The target is a protein from Aureliella helgolandensis that contains a phage head-tail joining protein domain, and the sequence used here may cover just one domain of it.

Target sequence: MPNAPALTLQKLLWRTLLKTRGVLVTYKATGFLIAELKVVFTRPGEDQVDMSDNFSLVSKQWDVLIDPATLVNPAGTPIEPELGHAITKIDGTVYRVQSGDGSRNCWRWSDGLQTWRRTHTVID

The site centres on a helix near the target's N-terminus, where leucines and threonines lie beside positively charged side chains, with strands and loops nearby. The binder is a 64-residue helical miniprotein.

Starting design: QLVENDVEFITEVAMYIKKKNPGLSKIEVLKIAYDKLPAIIGEPMDLSEDEMVERASKKWDAEQ

A model of the two together, with the target as the first chain:
Amino acid sequence: MPNAPALTLQKLLWRTLLKTRGVLVTYKATGFLIAELKVVFTRPGEDQVDMSDNFSLVSKQWDVLIDPATLVNPAGTPIEPELGHAITKIDGTVYRVQSGDGSRNCWRWSDGLQTWRRTHTVID
Amino acid sequence: QLVENDVEFITEVAMYIKKKNPGLSKIEVLKIAYDKLPAIIGEPMDLSEDEMVERASKKWDAEQ
Repeated sequence: MPNAPALTLQKLLWRTLLKTRGVLVTYKATGFLIAELKVVFTRPGEDQVDMSDNFSLVSKQWDVLIDPATLVNPAGTPIEPELGHAITKIDGTVYRVQSGDGSRNCWRWSDGLQTWRRTHTVID
Repeated sequence: QLVENDVEFITEVAMYIKKKNPGLSKIEVLKIAYDKLPAIIGEPMDLSEDEMVERASKKWDAEQ
């Protein structure tokens, strides 16, 4: 049997979600690209909906779940999502990294175990 | 989205929950797993809970 890490339910949910709903994208960061990054697209939570009365804007908002171990610069140093970054699906759809709450925070942890970066985006 | 992928998610998660909680019934763990997916993706499922649980239950039985 494979050498399984100690799993919590939350880690299992994310692993299984990646397996069943993961999508390959190109992540454009400042000065470099990460090709074939596997991520999960989700809708913002209800608290994100309360930040906007504009239904057209809300319908274009997506959160992108990204494994922090895969979001690294060419030197292998972890990076965080920030304004100016973009995520492109194979079909060419571009999701621009955007602050969800008017602060500098373009992302938040997916859970209390800090499993994945939930990156706030809007369709370009 | 493909219903088959969501059925796989529900089946796999339910089997894990059952392993960790042997006192819960198969149907109980399937319903728990079903509840997780729409909460995470922020979208309703294409099929009802009963239909998805039934399909996942059949997939579970086929994997025995």

Every structure and outcome described here comes from computation, and none has been measured. At the start, binder helix 1 runs along the target helix from L9 to R21, while binder helix 2 meets target L13, W14, L17 and R21. Each variant is made from the running best and compared with it.

Q: How does the starting design respond to F9K+L37F+I41E, spread across helices 1 and 2?

A: The result is a large predicted loss. Binder F9 lies against target L13, T16, L17 and T20, binder L37 grazes target L17, and binder I41 rests on target R21. The variant cannot be placed reliably on the target. Putting charges into a largely nonpolar contact is a likely cost, but the substitutions cannot be judged separately.

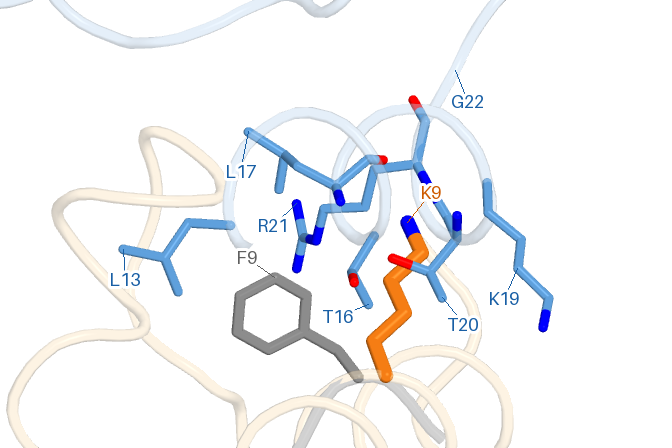
F9K is laid onto the earlier design's pose, with the old side chain gray, the new one orange and target residues, including L13, T16, L17 and T20, blue. Only one of the repeated predictions is pictured each time, with dashes for its possible hydrogen bonds; the text follows the consensus of the predictions, so the two can differ.

Q: What does L37K, in helix 2, do alone?

A: It is expected to reduce affinity. The leucine makes only glancing contact with target L17, yet with lysine the binding arrangement becomes uncertain. A charge may be unwelcome beside that leucine, or may disturb the binder's own packing.

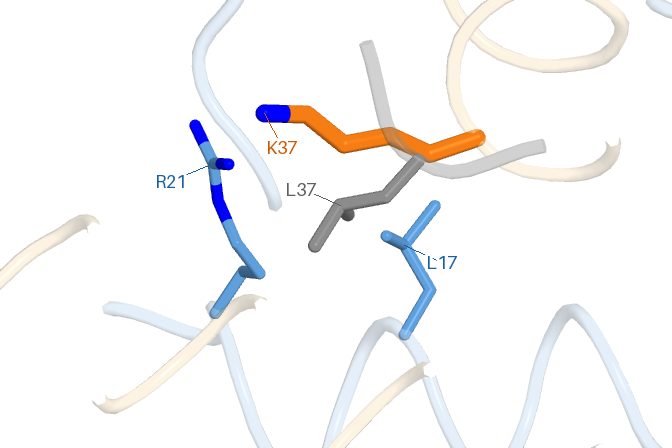
L37K is shown with target L17 and R21.

Q: What follows from reversing a charge on helix 1 with E8K?

A: The substitution is predicted to be neutral, and it is not kept. Binder E8 forms a salt bridge with target K19 and leans on target T20. Lysine gives up the bridge but still touches T20, which suggests that this charge pair contributes little.

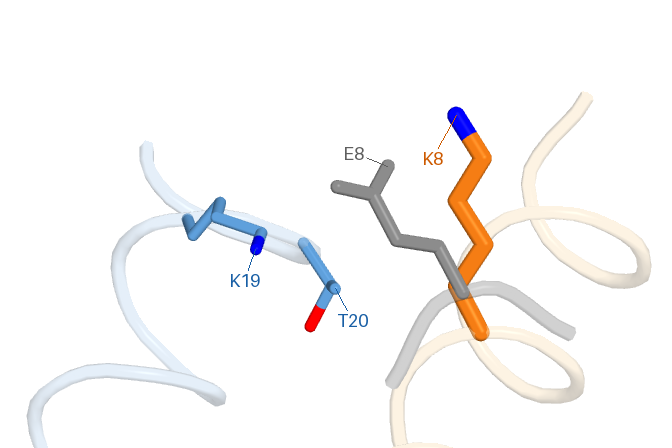
E8K is shown with target K19 and T20.

Q: How does D6N+E8F+I17L, all in helix 1, fare?

A: It is predicted to impair binding severely. Beforehand, binder D6 and E8 pair with target R21 and K19 respectively, and binder I17 touches target L9. Afterwards no dependable complex emerges. Since E8K shows that the bridge from position 8 can be spared, suspicion falls on the lost charge at 6, the new ring at 8 or the altered branching at 17.

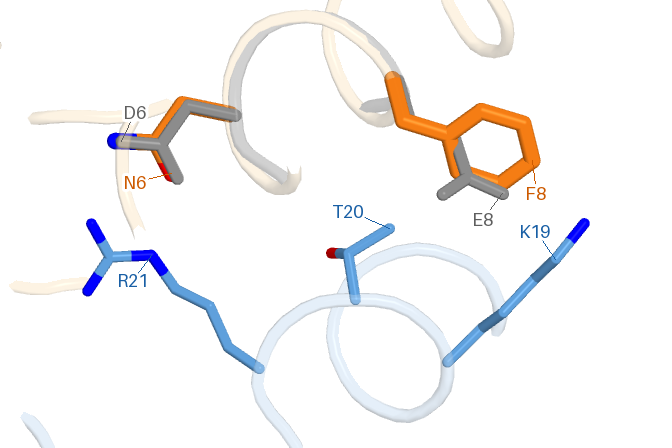
E8F and D6N are laid onto the earlier design's pose beside target K19, T20 and R21.

Q: What happens with N5Y+Y16M, toward opposite ends of helix 1?

A: This pair is predicted to be deleterious. Binder N5 hydrogen-bonds to the backbone of target T20, while binder Y16 bonds to the backbone of target L7 and covers L7, L9 and L12. The variant's position on the target is unresolved. Methionine lacks both ring and hydroxyl, and tyrosine is much bulkier than asparagine, so either change could be responsible.

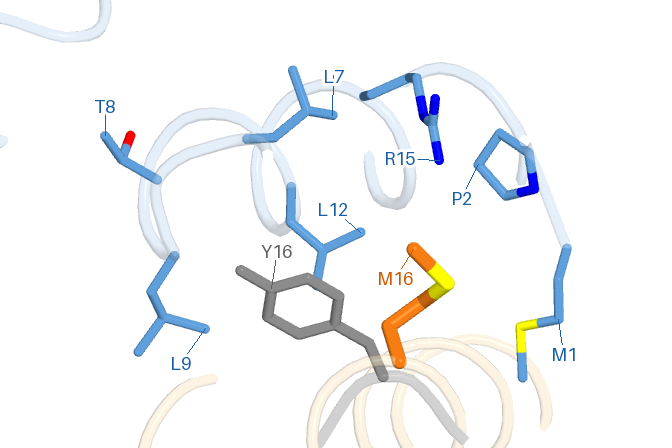
Y16M is shown with target residues including L7, T8, L9 and L12.

Q: What is the effect of W60F, in helix 3?

A: It brings a predicted gain and becomes the running best. Neither ring has a lasting contact with the target, although binder I41 now reaches target T42. The smaller ring may let the binder's helices settle differently, but the contacts at position 60 do not explain the result.

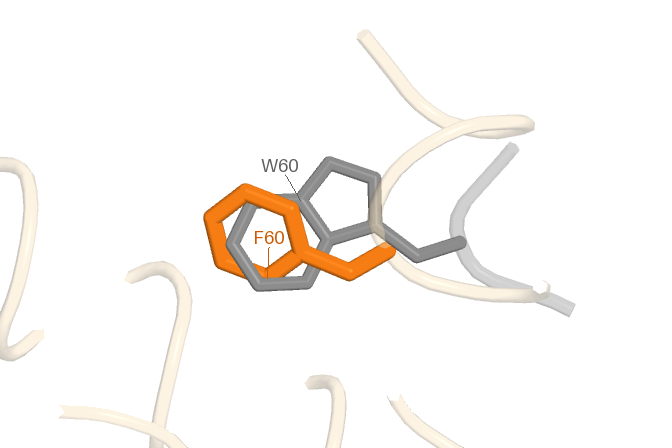
W60F is shown, with no target residue near enough to draw.

Q: With F60 carried forward, what does F9I do in helix 1?

A: It is expected to reduce affinity sharply. The phenylalanine spans target L13, T16 and L17, whereas the isoleucine variant finds no convincing placement. Both side chains are hydrophobic, so the reach and flat face of the ring probably matter here.

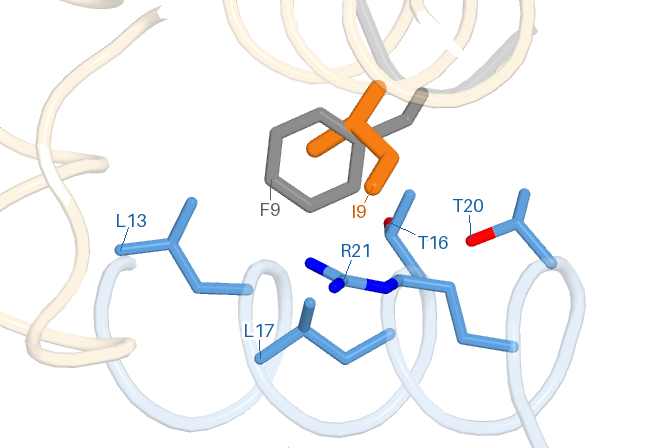
F9I is shown with target L13, T16, L17, T20 and R21.

Q: How does D6E+F9H+E12K compare with the running best?

A: A large loss is predicted, and the variant's contacts cannot be assigned. It lengthens the acid paired with target R21, puts a more polar ring against target L13 and L17, and sets a positive charge where binder E12 pairs with target K19. Each is a plausible cost, though none is isolated.

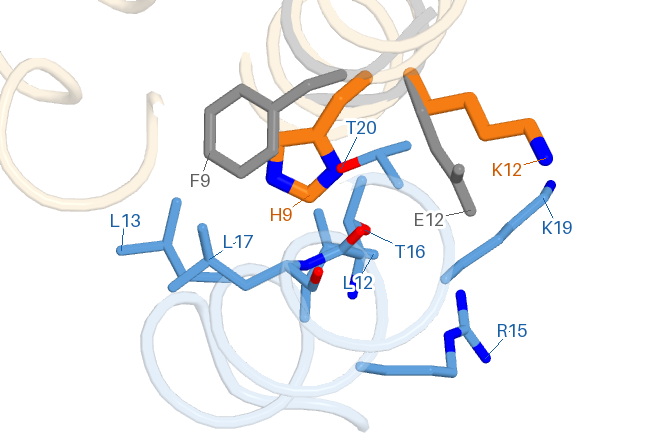
F9H and E12K are laid onto the earlier design's pose near target residues including L13, T16, L17 and K19.

Q: What comes of E12H+V13L+E43W, which alters helix 1 and the loop after helix 2?

A: The combination is predicted to be strongly deleterious. In the running best, binder E12 touches target T16 and pairs with target K19, binder V13 sits against target L13, and binder E43 lies along target R43. The variant has no trustworthy fit, perhaps because the salt bridge is removed or because the larger side chains crowd the interface.

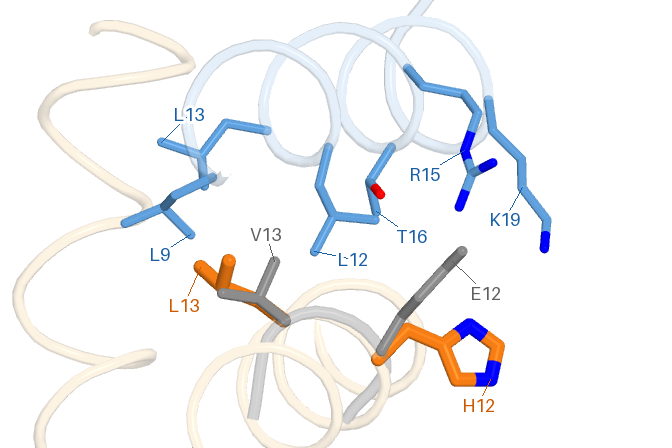
E12H and V13L are laid onto the earlier design's pose near target residues including L13, T16 and K19.

Q: What if position 37 takes another nonpolar residue, with L37V?

A: This is predicted to impair binding greatly, leaving the complex poorly defined. Binder L37 only brushes target L17 and R21, so its direct contacts hardly explain the loss. As both lysine and valine do worse, leucine may be supporting the binder's fold or the position of helix 2.

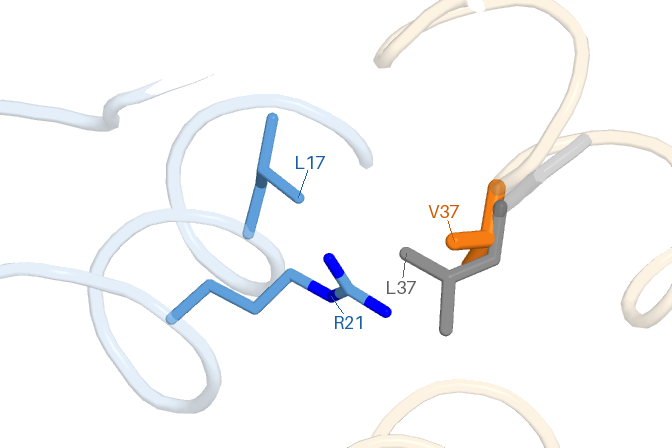
L37V is shown with target L17 and R21.

Q: How does helix 1 take E12D+Y16F?

A: The modelled interface deteriorates. Binder D12 keeps the salt bridge to target K19 but no longer reaches T16. Binder F16 still covers target L9 and L12, but loses contact with L7 and T8 and, lacking a hydroxyl, the hydrogen bonds to the L7 and L9 backbone. New contacts from binder F9 to target T20 and binder V13 to target T16 apparently do not compensate.

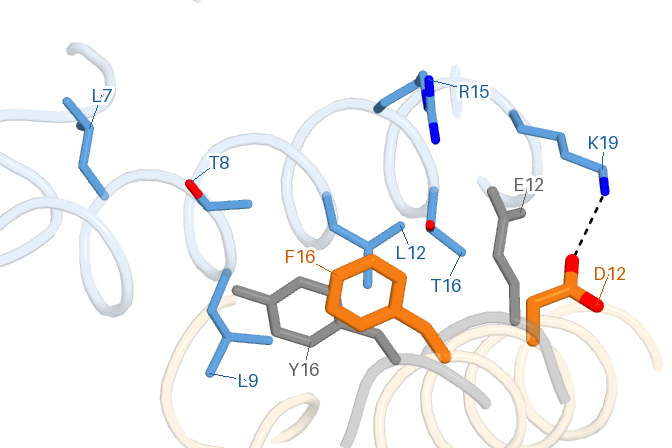
Y16F and E12D are shown with target residues including L7, L9, L12, T16 and K19.

Q: Where does N5E+E8G+E12R, also in helix 1, leave the design?

A: It gives a large predicted loss, with no reliable binding geometry. The original residues contact target T16, K19 and T20. The variant removes both acids that pair with target K19 and puts an arginine in place of one, which may cause repulsion. Glycine may also loosen the helix.

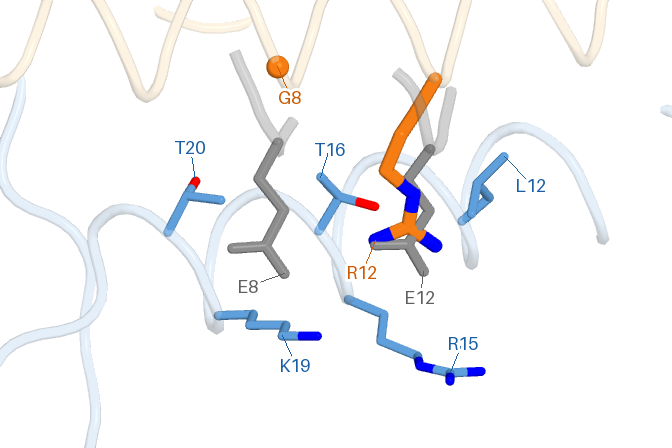
E12R and E8G are shown with target L12, R15, T16, K19 and T20.

Q: What does K59R do in helix 3?

A: Predicted binding is essentially unchanged, so the running best keeps its lysine. Neither side chain holds a contact with the target, and the positive charge is conserved.

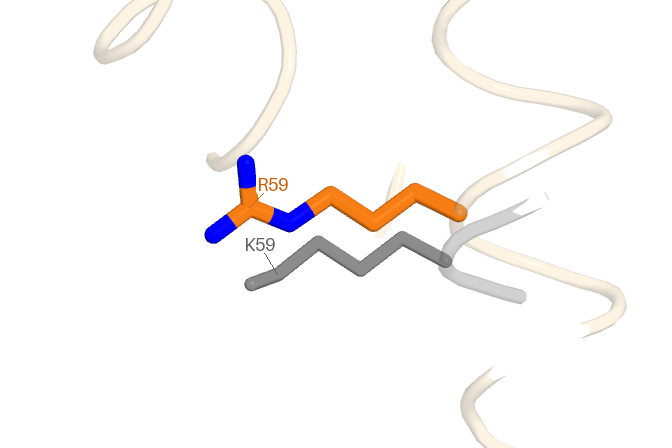
K59R is shown, with no target residue near enough to draw.

Q: How does K20E+I40M+I41L, in helices 1 and 2, fare?

A: It is expected to enhance affinity, and all three substitutions are carried forward. Binder position 20 stays clear of the target. Binder M40 retains the isoleucine's contact with target W116 and its backbone hydrogen bond to R118, and also reaches L13 and L17. Binder L41 stays against target R21 and T42 and adds L17, while its backbone bonds to T42 and R118 instead of the R43 backbone.

Elsewhere, binder F9 gains target T20, binder V13 gains target T16, and binder E43 hydrogen-bonds to target T42, although binder Y16 lets go of target L7. Side chains that branch farther from the backbone, or not at all, may fill this nonpolar patch better than isoleucine, but the gain belongs to the set.

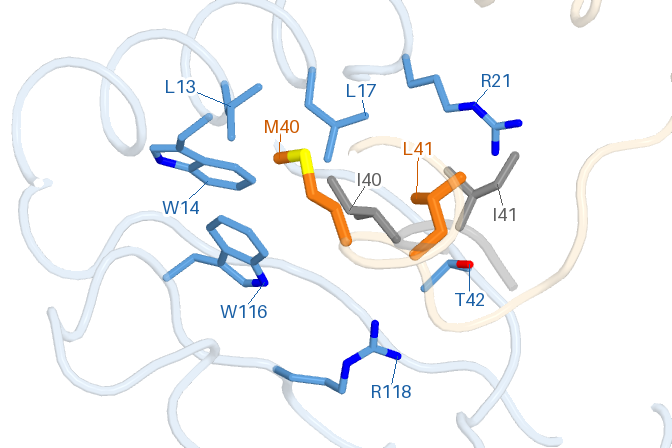
I40M and I41L are shown with target L13, W14, L17, R21, T42, W116 and R118.

Q: What happens when helix 1 receives N5A+E8R?

A: The pair is predicted to be beneficial and joins the running best. Binder A5 still touches target T20 but cannot hydrogen-bond to its backbone. Binder R8 loses the salt bridge to target K19 and only skims T20, and binder L41 no longer nestles against target T42. These lost contacts do not explain a gain. One possibility is that alanine, which favors helices more than asparagine does, steadies helix 1.

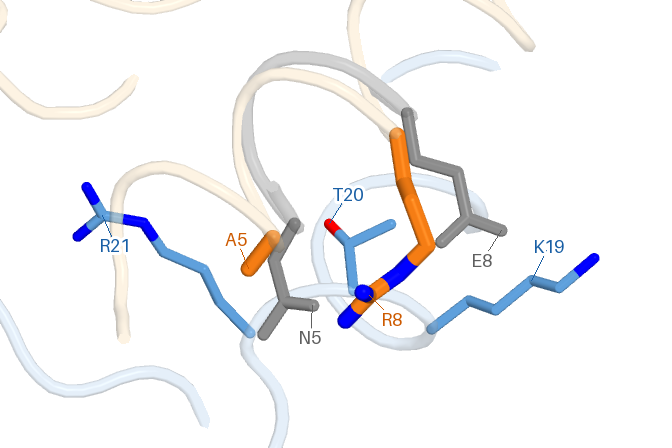
N5A and E8R are shown with target K19, T20 and R21.

Q: What is the effect of K19R+M40I, in the binder's helices 1 and 2?

A: The modelled interface deteriorates, and the running best stands. Binder position 19 has no persistent target contact with either residue. Back as isoleucine, binder position 40 touches target L13 and W14 but loses L17, W116 and the backbone hydrogen bond to R118. That points to methionine as the better fit, though an effect of K19R cannot be excluded.

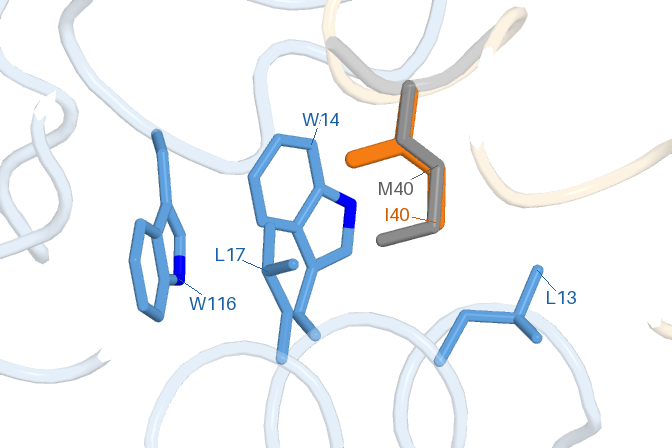
M40I is shown with target L13, W14, L17 and W116.

The best design overall carries N5A+E8R+K20E+I40M+I41L+W60F. It is predicted to bind far better than the starting design, and its interface is modelled with confidence.

Final design: QLVEADVRFITEVAMYIKKENPGLSKIEVLKIAYDKLPAMLGEPMDLSEDEMVERASKKFDAEQ

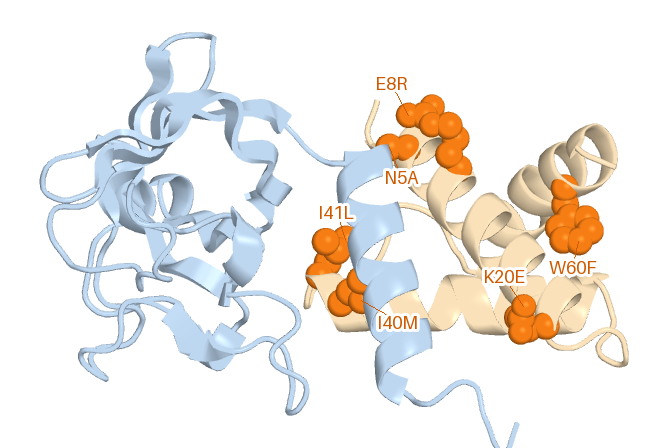
The whole final complex is shown with the target pale blue, the binder pale orange and the side chains that differ from the start as orange spheres.

For this target, the predictions favor a nonpolar binder face along the leucines of the target helix, edged with acids. On binder helix 1, that means phenylalanine at 9 over target L13, T16, L17 and T20, a compact valine at 13 against target L13 and T16, and tyrosine at 16 over target L9 and L12. Aspartate at 6 and glutamate at 12 pair with target R21 and K19. Of these binder positions, only 9 is tested alone. Alanine suits position 5 when paired with R8, and position 8 needs no salt bridge.

On helix 2, the predictions favor methionine at 40 with leucine at 41, which together cover target L13, L17, R21 and W116 while their backbone bonds to T42 and R118. They also favor leucine at 37 and, in helix 3, phenylalanine at 60, despite little or no direct contact. They weigh against isoleucine at 9 and lysine or valine at 37 and, on the evidence of combined substitutions, against a polar residue at 9, a positive charge at 12 and replacing the tyrosine at 16.